The target is a PadR family transcriptional regulator from Eubacteriales.

Target sequence: MANPKYGRHLPAFILLFLTKGSTYGSALLNRMKEEMPYNFSDGPAVYRALNELEKEEAVIAQWDTSAKGAAKKCYTITDKGMMMLTEFRKELDQLKKNMEYFLSEFDKIEDREENQ

Starting minibinder: SNYPTISKKEKKEVAKLKGEDRVNLIMKIASDKGVIKNLSKKAKKELRNVLRKVVKSKDQGDAQYYADQVADEPEYKGALQIVNQVIEYLYGQ

Predicted complex (target, then binder):
Amino acid sequence: MANPKYGRHLPAFILLFLTKGSTYGSALLNRMKEEMPYNFSDGPAVYRALNELEKEEAVIAQWDTSAKGAAKKCYTITDKGMMMLTEFRKELDQLKKNMEYFLSEFDKIEDREENQ
Amino acid sequence: SNYPTISKKEKKEVAKLKGEDRVNLIMKIASDKGVIKNLSKKAKKELRNVLRKVVKSKDQGDAQYYADQVADEPEYKGALQIVNQVIEYLYGQ
Repeated sequence: MANPKYGRHLPAFILLFLTKGSTYGSALLNRMKEEMPYNFSDGPAVYRALNELEKEEAVIAQWDTSAKGAAKKCYTITDKGMMMLTEFRKELDQLKKNMEYFLSEFDKIEDREENQ
Repeated sequence: SNYPTISKKEKKEVAKLKGEDRVNLIMKIASDKGVIKNLSKKAKKELRNVLRKVVKSKDQGDAQYYADQVADEPEYKGALQIVNQVIEYLYGQ
């Protein structure tokens, strides 16, 4: 089954959420699930995206051993990550314009059918 | 803090194995280091299930996702310190 197009912009949303504060992958996943209107990404996808963002130096990861359980990676957005987020904003703005065009043209189908 | 470590020799031996054999060696290493002696039979089974997913993982992100599923449980703390070192060795290049 094809993945929703939304999933292709997962790194942008991860970076956006990390601007709100450093956090663990599991907490980030929960926050995204709670706050996004439609979240089609799963846990493995979020963790894969975090790993790739770390390789690109868009985030840094530090092991946090302060909790009683096992250490967890805590992720922090970098200056490069902020620059990437700005570029994602431009890309998403262009995509939004195309989606608005699609919806407008779709609505015209209903208008033509009602008036015919 | 002195928590369990995995030696270069142990890392190399884990890397030579695949699938269930890799899981079995990781469990043996954890047992030898005394980090799973207090786990119930059920908890050891759950740890093995996590390890099966870790060793089948495509990359470090997948592997860490599965390890993190039990990270908040204090009883797995020592075992997960071993597992995290294995993940870093196998996938962190």

All structures and outcomes here come from computation rather than measurement.

## Mutant 1

How do G61S, Q64K, D72S and L80V change affinity relative to the parent, our starting design? They are predicted to lower it sharply.

In the parent, Gly61 and Gln64 of helix 4 face target Tyr47, loop residue Asp72 forms a salt bridge with target Lys72, and Leu80 of helix 5 touches target Ala70. Losing the bridge may matter, but the mutant has no reliable bound model to check.

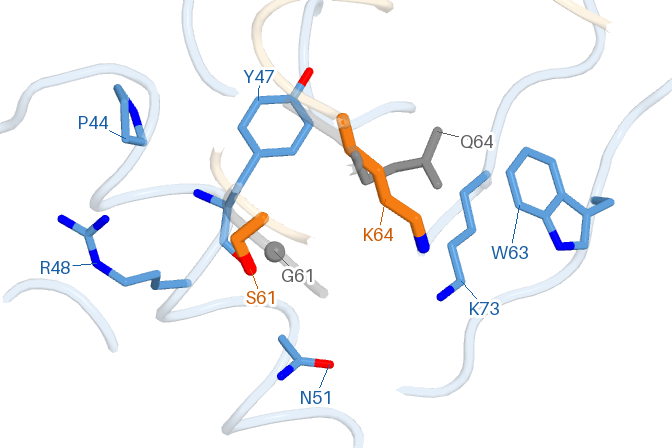
G61S and Q64K near target Tyr47 and Arg48, with old side chains gray, new ones orange and target residues blue. Dashes in these pictures mark polar contacts in a single prediction; the text counts only contacts that most of the models share.

## Mutant 2

Is the D62Q, Y65N, D68M, N84Y mutant a worse binder than the parent? Yes, it is predicted to be far worse.

On the parent's helix 4, Asp62 pairs with target Arg48, Tyr65 covers target Gly43, Pro44 and Tyr47, and Asp68 hydrogen-bonds to that tyrosine. Asn84 on helix 5 meets target Trp63. Removing a charge, a ring and a hydrogen bond together may explain why no convincing complex emerges.

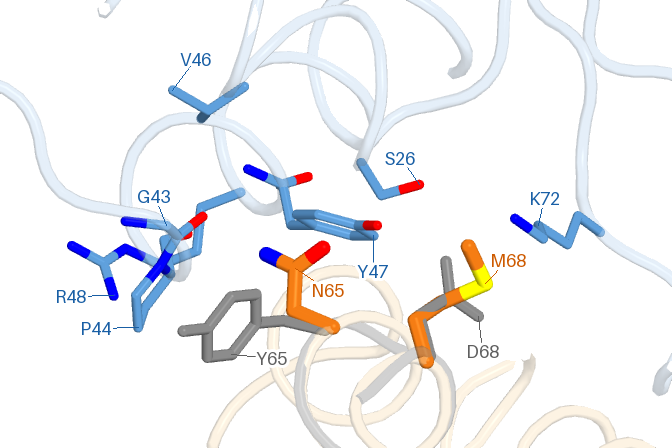
Y65N and D68M laid onto the parent's pose, near target Gly43, Pro44 and Tyr47.

## Mutant 3

Is the Q64E, Y65I, Y66S mutant predicted to bind more strongly? No, it appears to bind much more weakly.

All three substitutions fall in helix 4, where Gln64 and Tyr65 lie against target Tyr47 and Tyr66 grazes target Pro44. Isoleucine may be a poor replacement for the broad ring at 65, though the mutant's placement is too uncertain to tell.

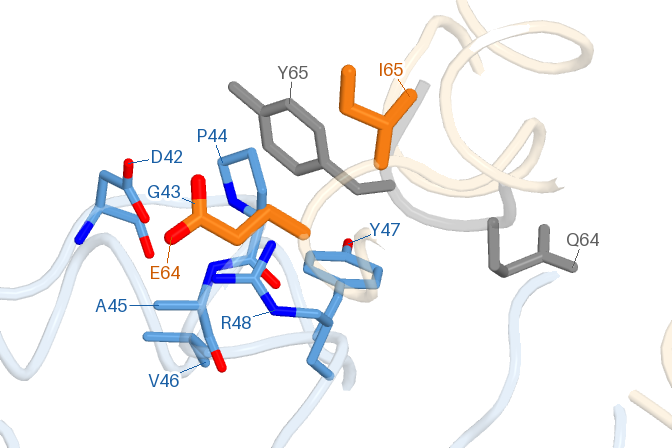
Y65I and Q64E laid onto the parent's pose, near target Pro44 and Tyr47.

## Mutant 4

Would you regret ordering K44L, A67R and N84L together? No, predicted binding improves, and this mutant becomes the parent.

On helix 4, Arg67 hydrogen-bonds to the backbone of target Ala71, where alanine made no lasting contact. Binder Leu84 keeps the contact with target Trp63, and a nonpolar side chain plausibly suits that ring. Either could outweigh the salt bridge lost between binder Glu88 and target Lys73. Binder position 44, in helix 3, stays off the interface.

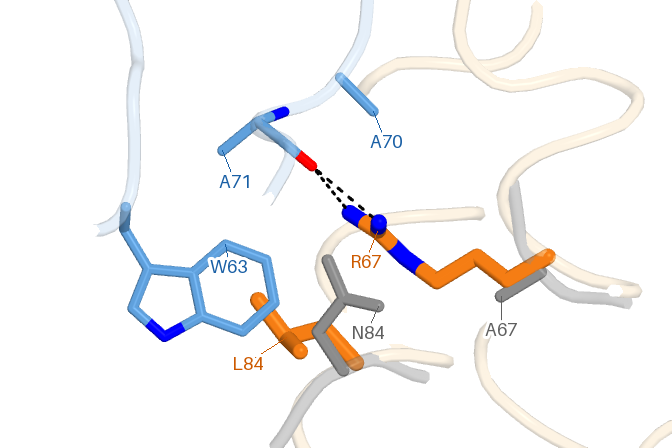
N84L and A67R with target Trp63, Ala70 and Ala71.

## Mutant 5

What should we expect from Q60E, Y66V, P74M and K77R? Binding is predicted to be impaired relative to the parent.

On helix 4, Glu60 gains a salt bridge to target Lys73, while Val66 loses a faint touch on target Pro44. On helix 5, Met74 rests against target Lys68 and Arg77 hydrogen-bonds to the backbone of target Gly69. These are mostly gains, so the contacts do not explain the decline.

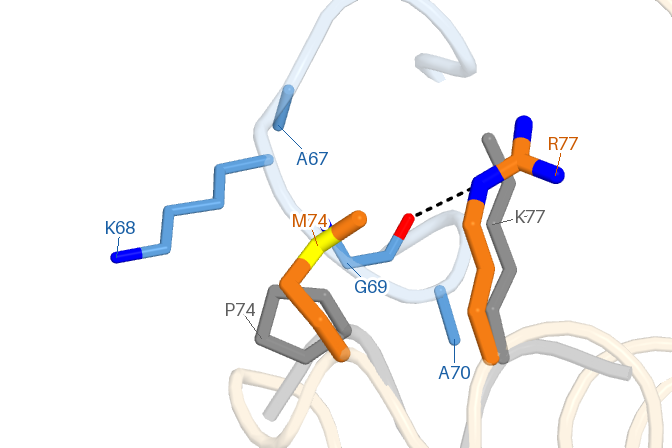
K77R and P74M beside target Lys68 and Gly69.

## Mutant 6

How does D62E change affinity? It is predicted to raise it, and the substitution joins the parent.

Glu62 on helix 4 keeps the salt bridge to target Arg48, while its packing shifts from that arginine to target Pro44. The extra methylene probably lets it reach the proline without giving up the charge pair.

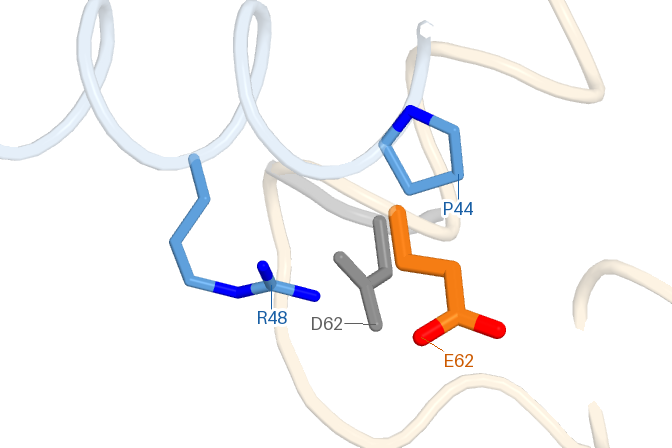
D62E with target Pro44 and Arg48.

## Mutant 7

Is the K58E, D59W, Q64K mutant worse at binding than the parent? Yes, far worse by prediction, with no dependable bound arrangement.

In the loop before helix 4, K58E removes a positive charge near target Arg48, which looks helpful. However, D59W removes an acid that now pairs with that arginine, and Q64K puts a new charge beside target Tyr47. Either might be costly.

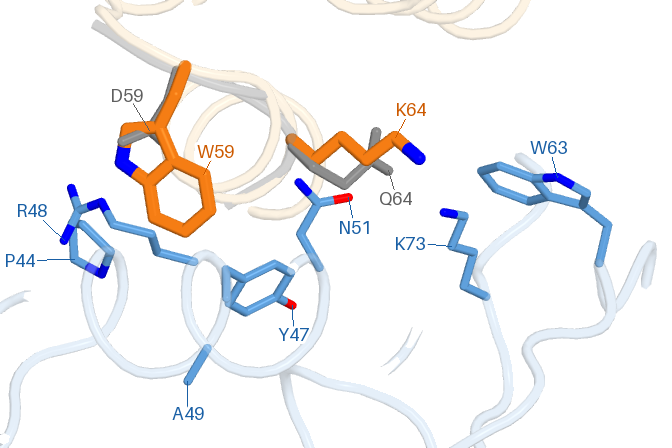
D59W and Q64K laid onto the parent's pose, near target Tyr47 and Arg48.

## Mutant 8

Are Y3R, K58P, P74Q and L80Y predicted to strengthen binding? No, they appear to weaken it greatly.

On helix 5, Pro74 and Leu80 fit against target Lys68 and Ala70 respectively, whereas Gln74 and Tyr80 only skim that loop. Looser packing is one possible cause. The binder's new loop residues, Arg3 and Pro58, make no stable target contact.

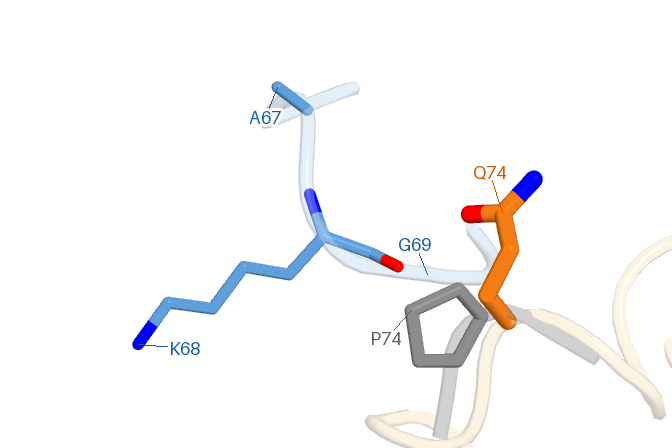
P74Q beside target Ala67, Lys68 and Gly69.

## Mutant 9

Is the A30F, K45R, G61A, E75K mutant one you would regret ordering? No, it improves computed binding, and all four substitutions pass into the parent.

Binder Gly61 only brushes target Tyr47 and Arg48, but alanine's methyl group nestles against both. Alanine also favors a helix more than glycine does. The other substitutions, in helices 2, 3 and 5, lie off the interface, so G61A is the likeliest contributor, although it is not tested alone.

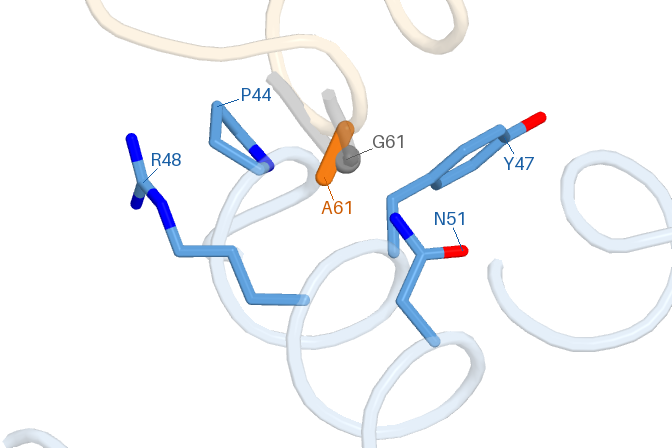
G61A with target Tyr47 and Arg48.

## Mutant 10

What is the expected outcome of K58Y, D59E, A61I and Y65M? Binding is likely to be severely impaired, and no trustworthy complex is predicted.

The first three substitutions alter binder residues around target Arg48. The fourth removes the Tyr65 ring, which now spans target Leu29, Gly43, Pro44 and Tyr47. Flexible methionine may cover that patch poorly.

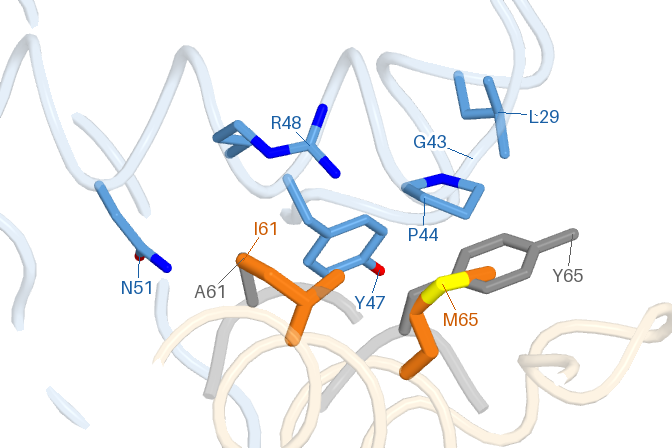
Y65M and A61I near target Leu29, Pro44, Tyr47 and Arg48.

## Mutant 11

What does E88L do to affinity? It is predicted to lower it.

Glu88 on helix 5 only just reaches target Trp63, and leucine makes no consistent contact. So small a difference hardly explains the result, though an exposed site may prefer a charged side chain.

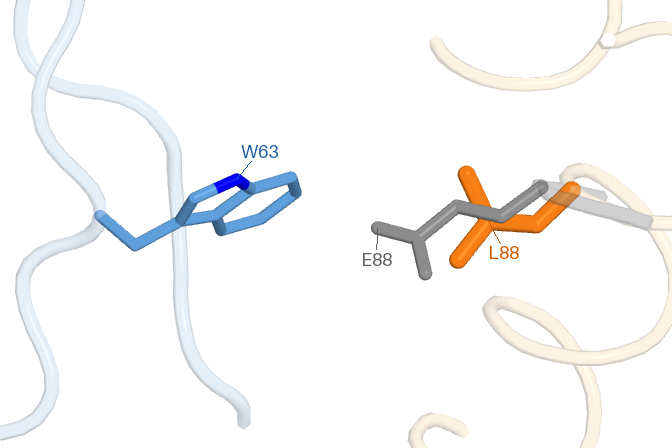
E88L near target Trp63.

## Mutant 12

Does D72L bind worse than the parent? Yes, its modelled binding is weaker.

The binder's loop residue Asp72 forms a salt bridge with target Lys72. Leucine merely grazes that lysine and target Gly69, so it probably gives up the charge pair for little in return.

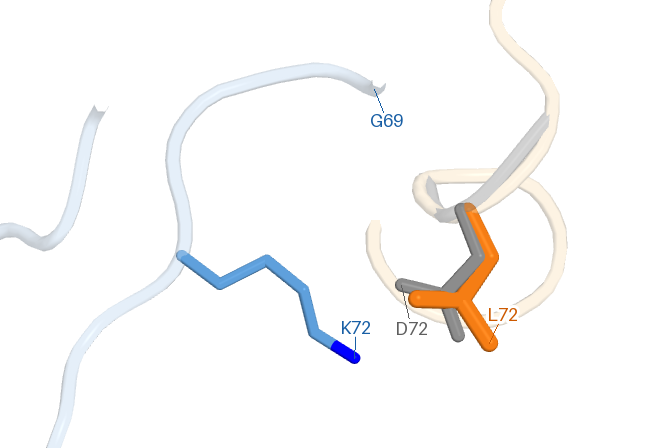
D72L with target Gly69 and Lys72.

## Mutant 13

Is K77N predicted to bind more strongly? No, it appears to bind more weakly.

Asn77 on helix 5 retains lysine's contact with target Gly69 and adds a hydrogen bond to the backbone of target Ala70. The contacts leave the loss unexplained, and show that an extra hydrogen bond need not be a net gain.

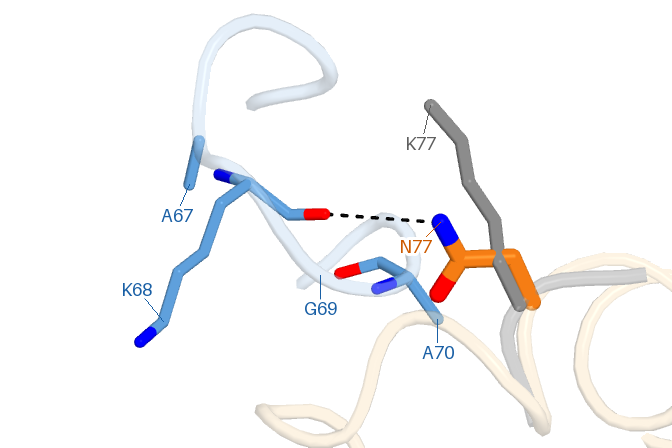
K77N beside target Gly69 and Ala70.

## Mutant 14

Would you regret ordering Q64M? Not really, since predicted binding is about the same, though the parent keeps its glutamine.

Both side chains reach from helix 4 to lie against target Tyr47, which suggests that glutamine's amide is not essential there.

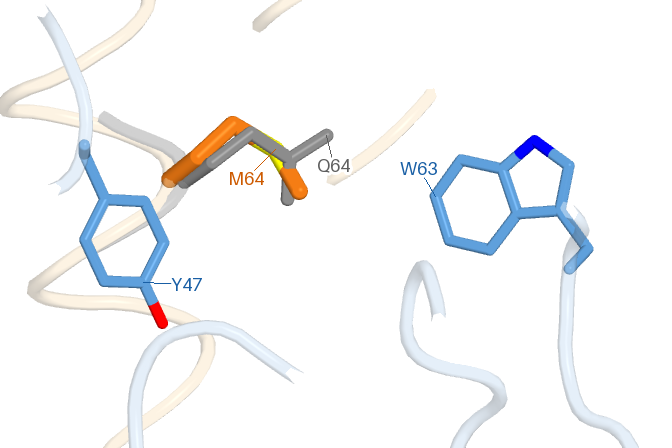
Q64M with target Tyr47 and Trp63.

## Mutant 15

How are K58R, A61I, A71L and K77N expected to fare? Predicted binding falls below the parent's.

Binder Ile61 adds a contact with target Asn51, loop residue Leu71 reaches target Tyr24, and binder Asn77 and Gln81 engage target Ala70. Yet the backbone hydrogen bond from binder position 71 disappears, and binder Arg58 makes no lasting contact. Binder Asp59, Glu62 and Tyr65 also lose packing against target Arg48, Pro44 and Leu29 respectively. The added bulk may unseat helix 4.

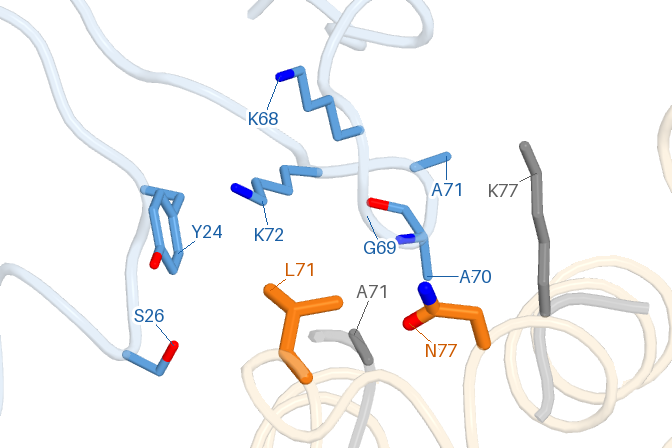
A71L and K77N near target Tyr24, Gly69, Ala70 and Lys72.

## Mutant 16

How do D59S, Y65W and R67A change affinity? They are predicted to reduce it greatly.

The binder loses the acid at 59 that pairs with target Arg48 and the arginine that bonds to target Ala71, while tryptophan may be too large for the Tyr65 site. Without a credible bound model, these remain untested explanations.

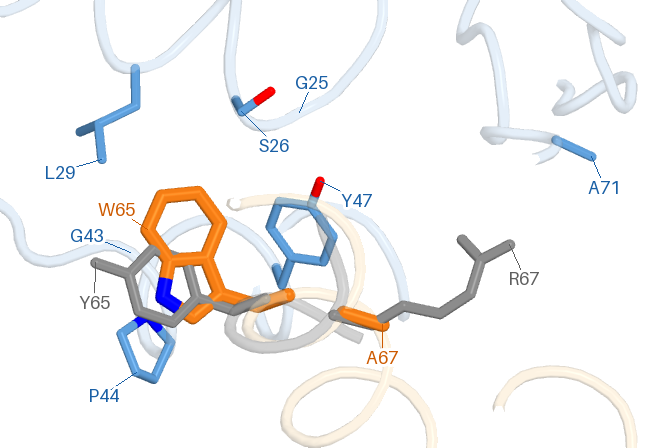
Y65W and R67A near target Leu29, Pro44, Tyr47 and Ala71.

## Mutant 17

Is the A61Y, D68A, E88I mutant a poorer binder than the parent? Yes, it is computed to be much poorer.

Binder Tyr61 gains a hydrogen bond to target Asn51, but Ala68 cannot keep the one to target Tyr47, and Ile88 loses touch with target Trp63. Binder Glu62 also loses its salt bridge, and binder Asp59 and Gln64 their packing, perhaps because the large ring at 61 wedges the helices apart.

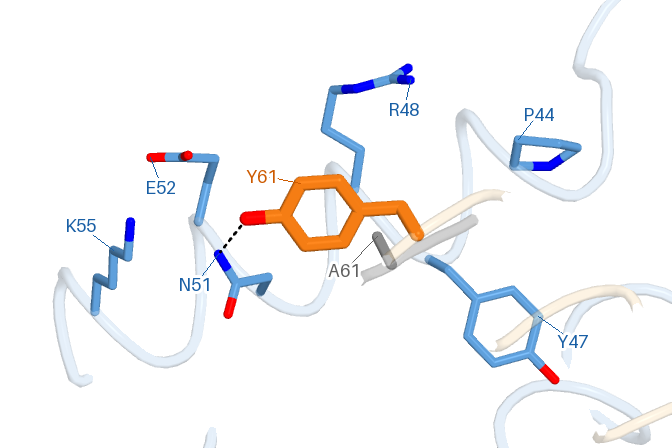
A61Y with target Tyr47, Arg48 and Asn51.

## The resulting design

The best design is mutant 9, which carries A30F, K44L, K45R, G61A, D62E, A67R, E75K and N84L. It is predicted to bind far better than the start, with a confidently modelled interface.

Final sequence: SNYPTISKKEKKEVAKLKGEDRVNLIMKIFSDKGVIKNLSKKALRELRNVLRKVVKSKDQAEAQYYRDQVADEPKYKGALQIVLQVIEYLYGQ

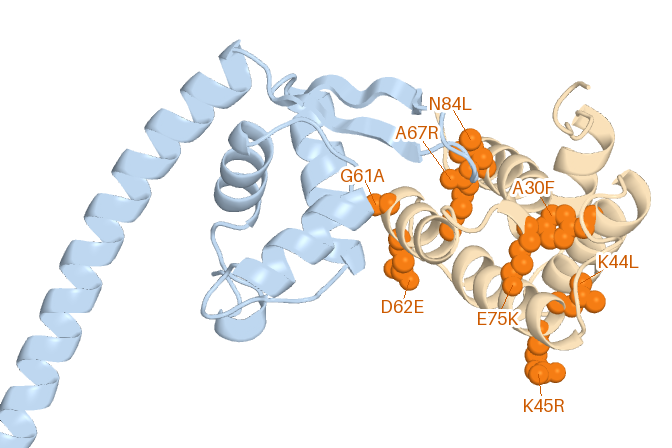
The final complex, with the target pale blue, the binder pale orange and side chains that differ from the start as orange spheres.

The predictions favor a binder whose helix 4 sits close against target Pro44, Tyr47 and Arg48. On the binder, that means Asp59 and Glu62 to pair with the arginine, a small alanine at 61, the Tyr65 ring for packing, and Asp68 to hydrogen-bond to the target tyrosine. Position 64 accepts glutamine or methionine.

Along target residues 68 to 72, they favor backbone contacts from binder Arg67 and Ala71, an acid at binder position 72, and packing from binder Pro74, Lys77 and Leu80. Binder Leu84 offers a nonpolar partner to target Trp63.

They argue against D72L, K77N and E88L, each unfavorable alone. Bulky residues at 61, lysine at 64 and replacements of Asp59 or Tyr65 also fare badly, though they appear only in combinations. New contacts seem a poor bargain when they disturb those around target Tyr47 and Arg48.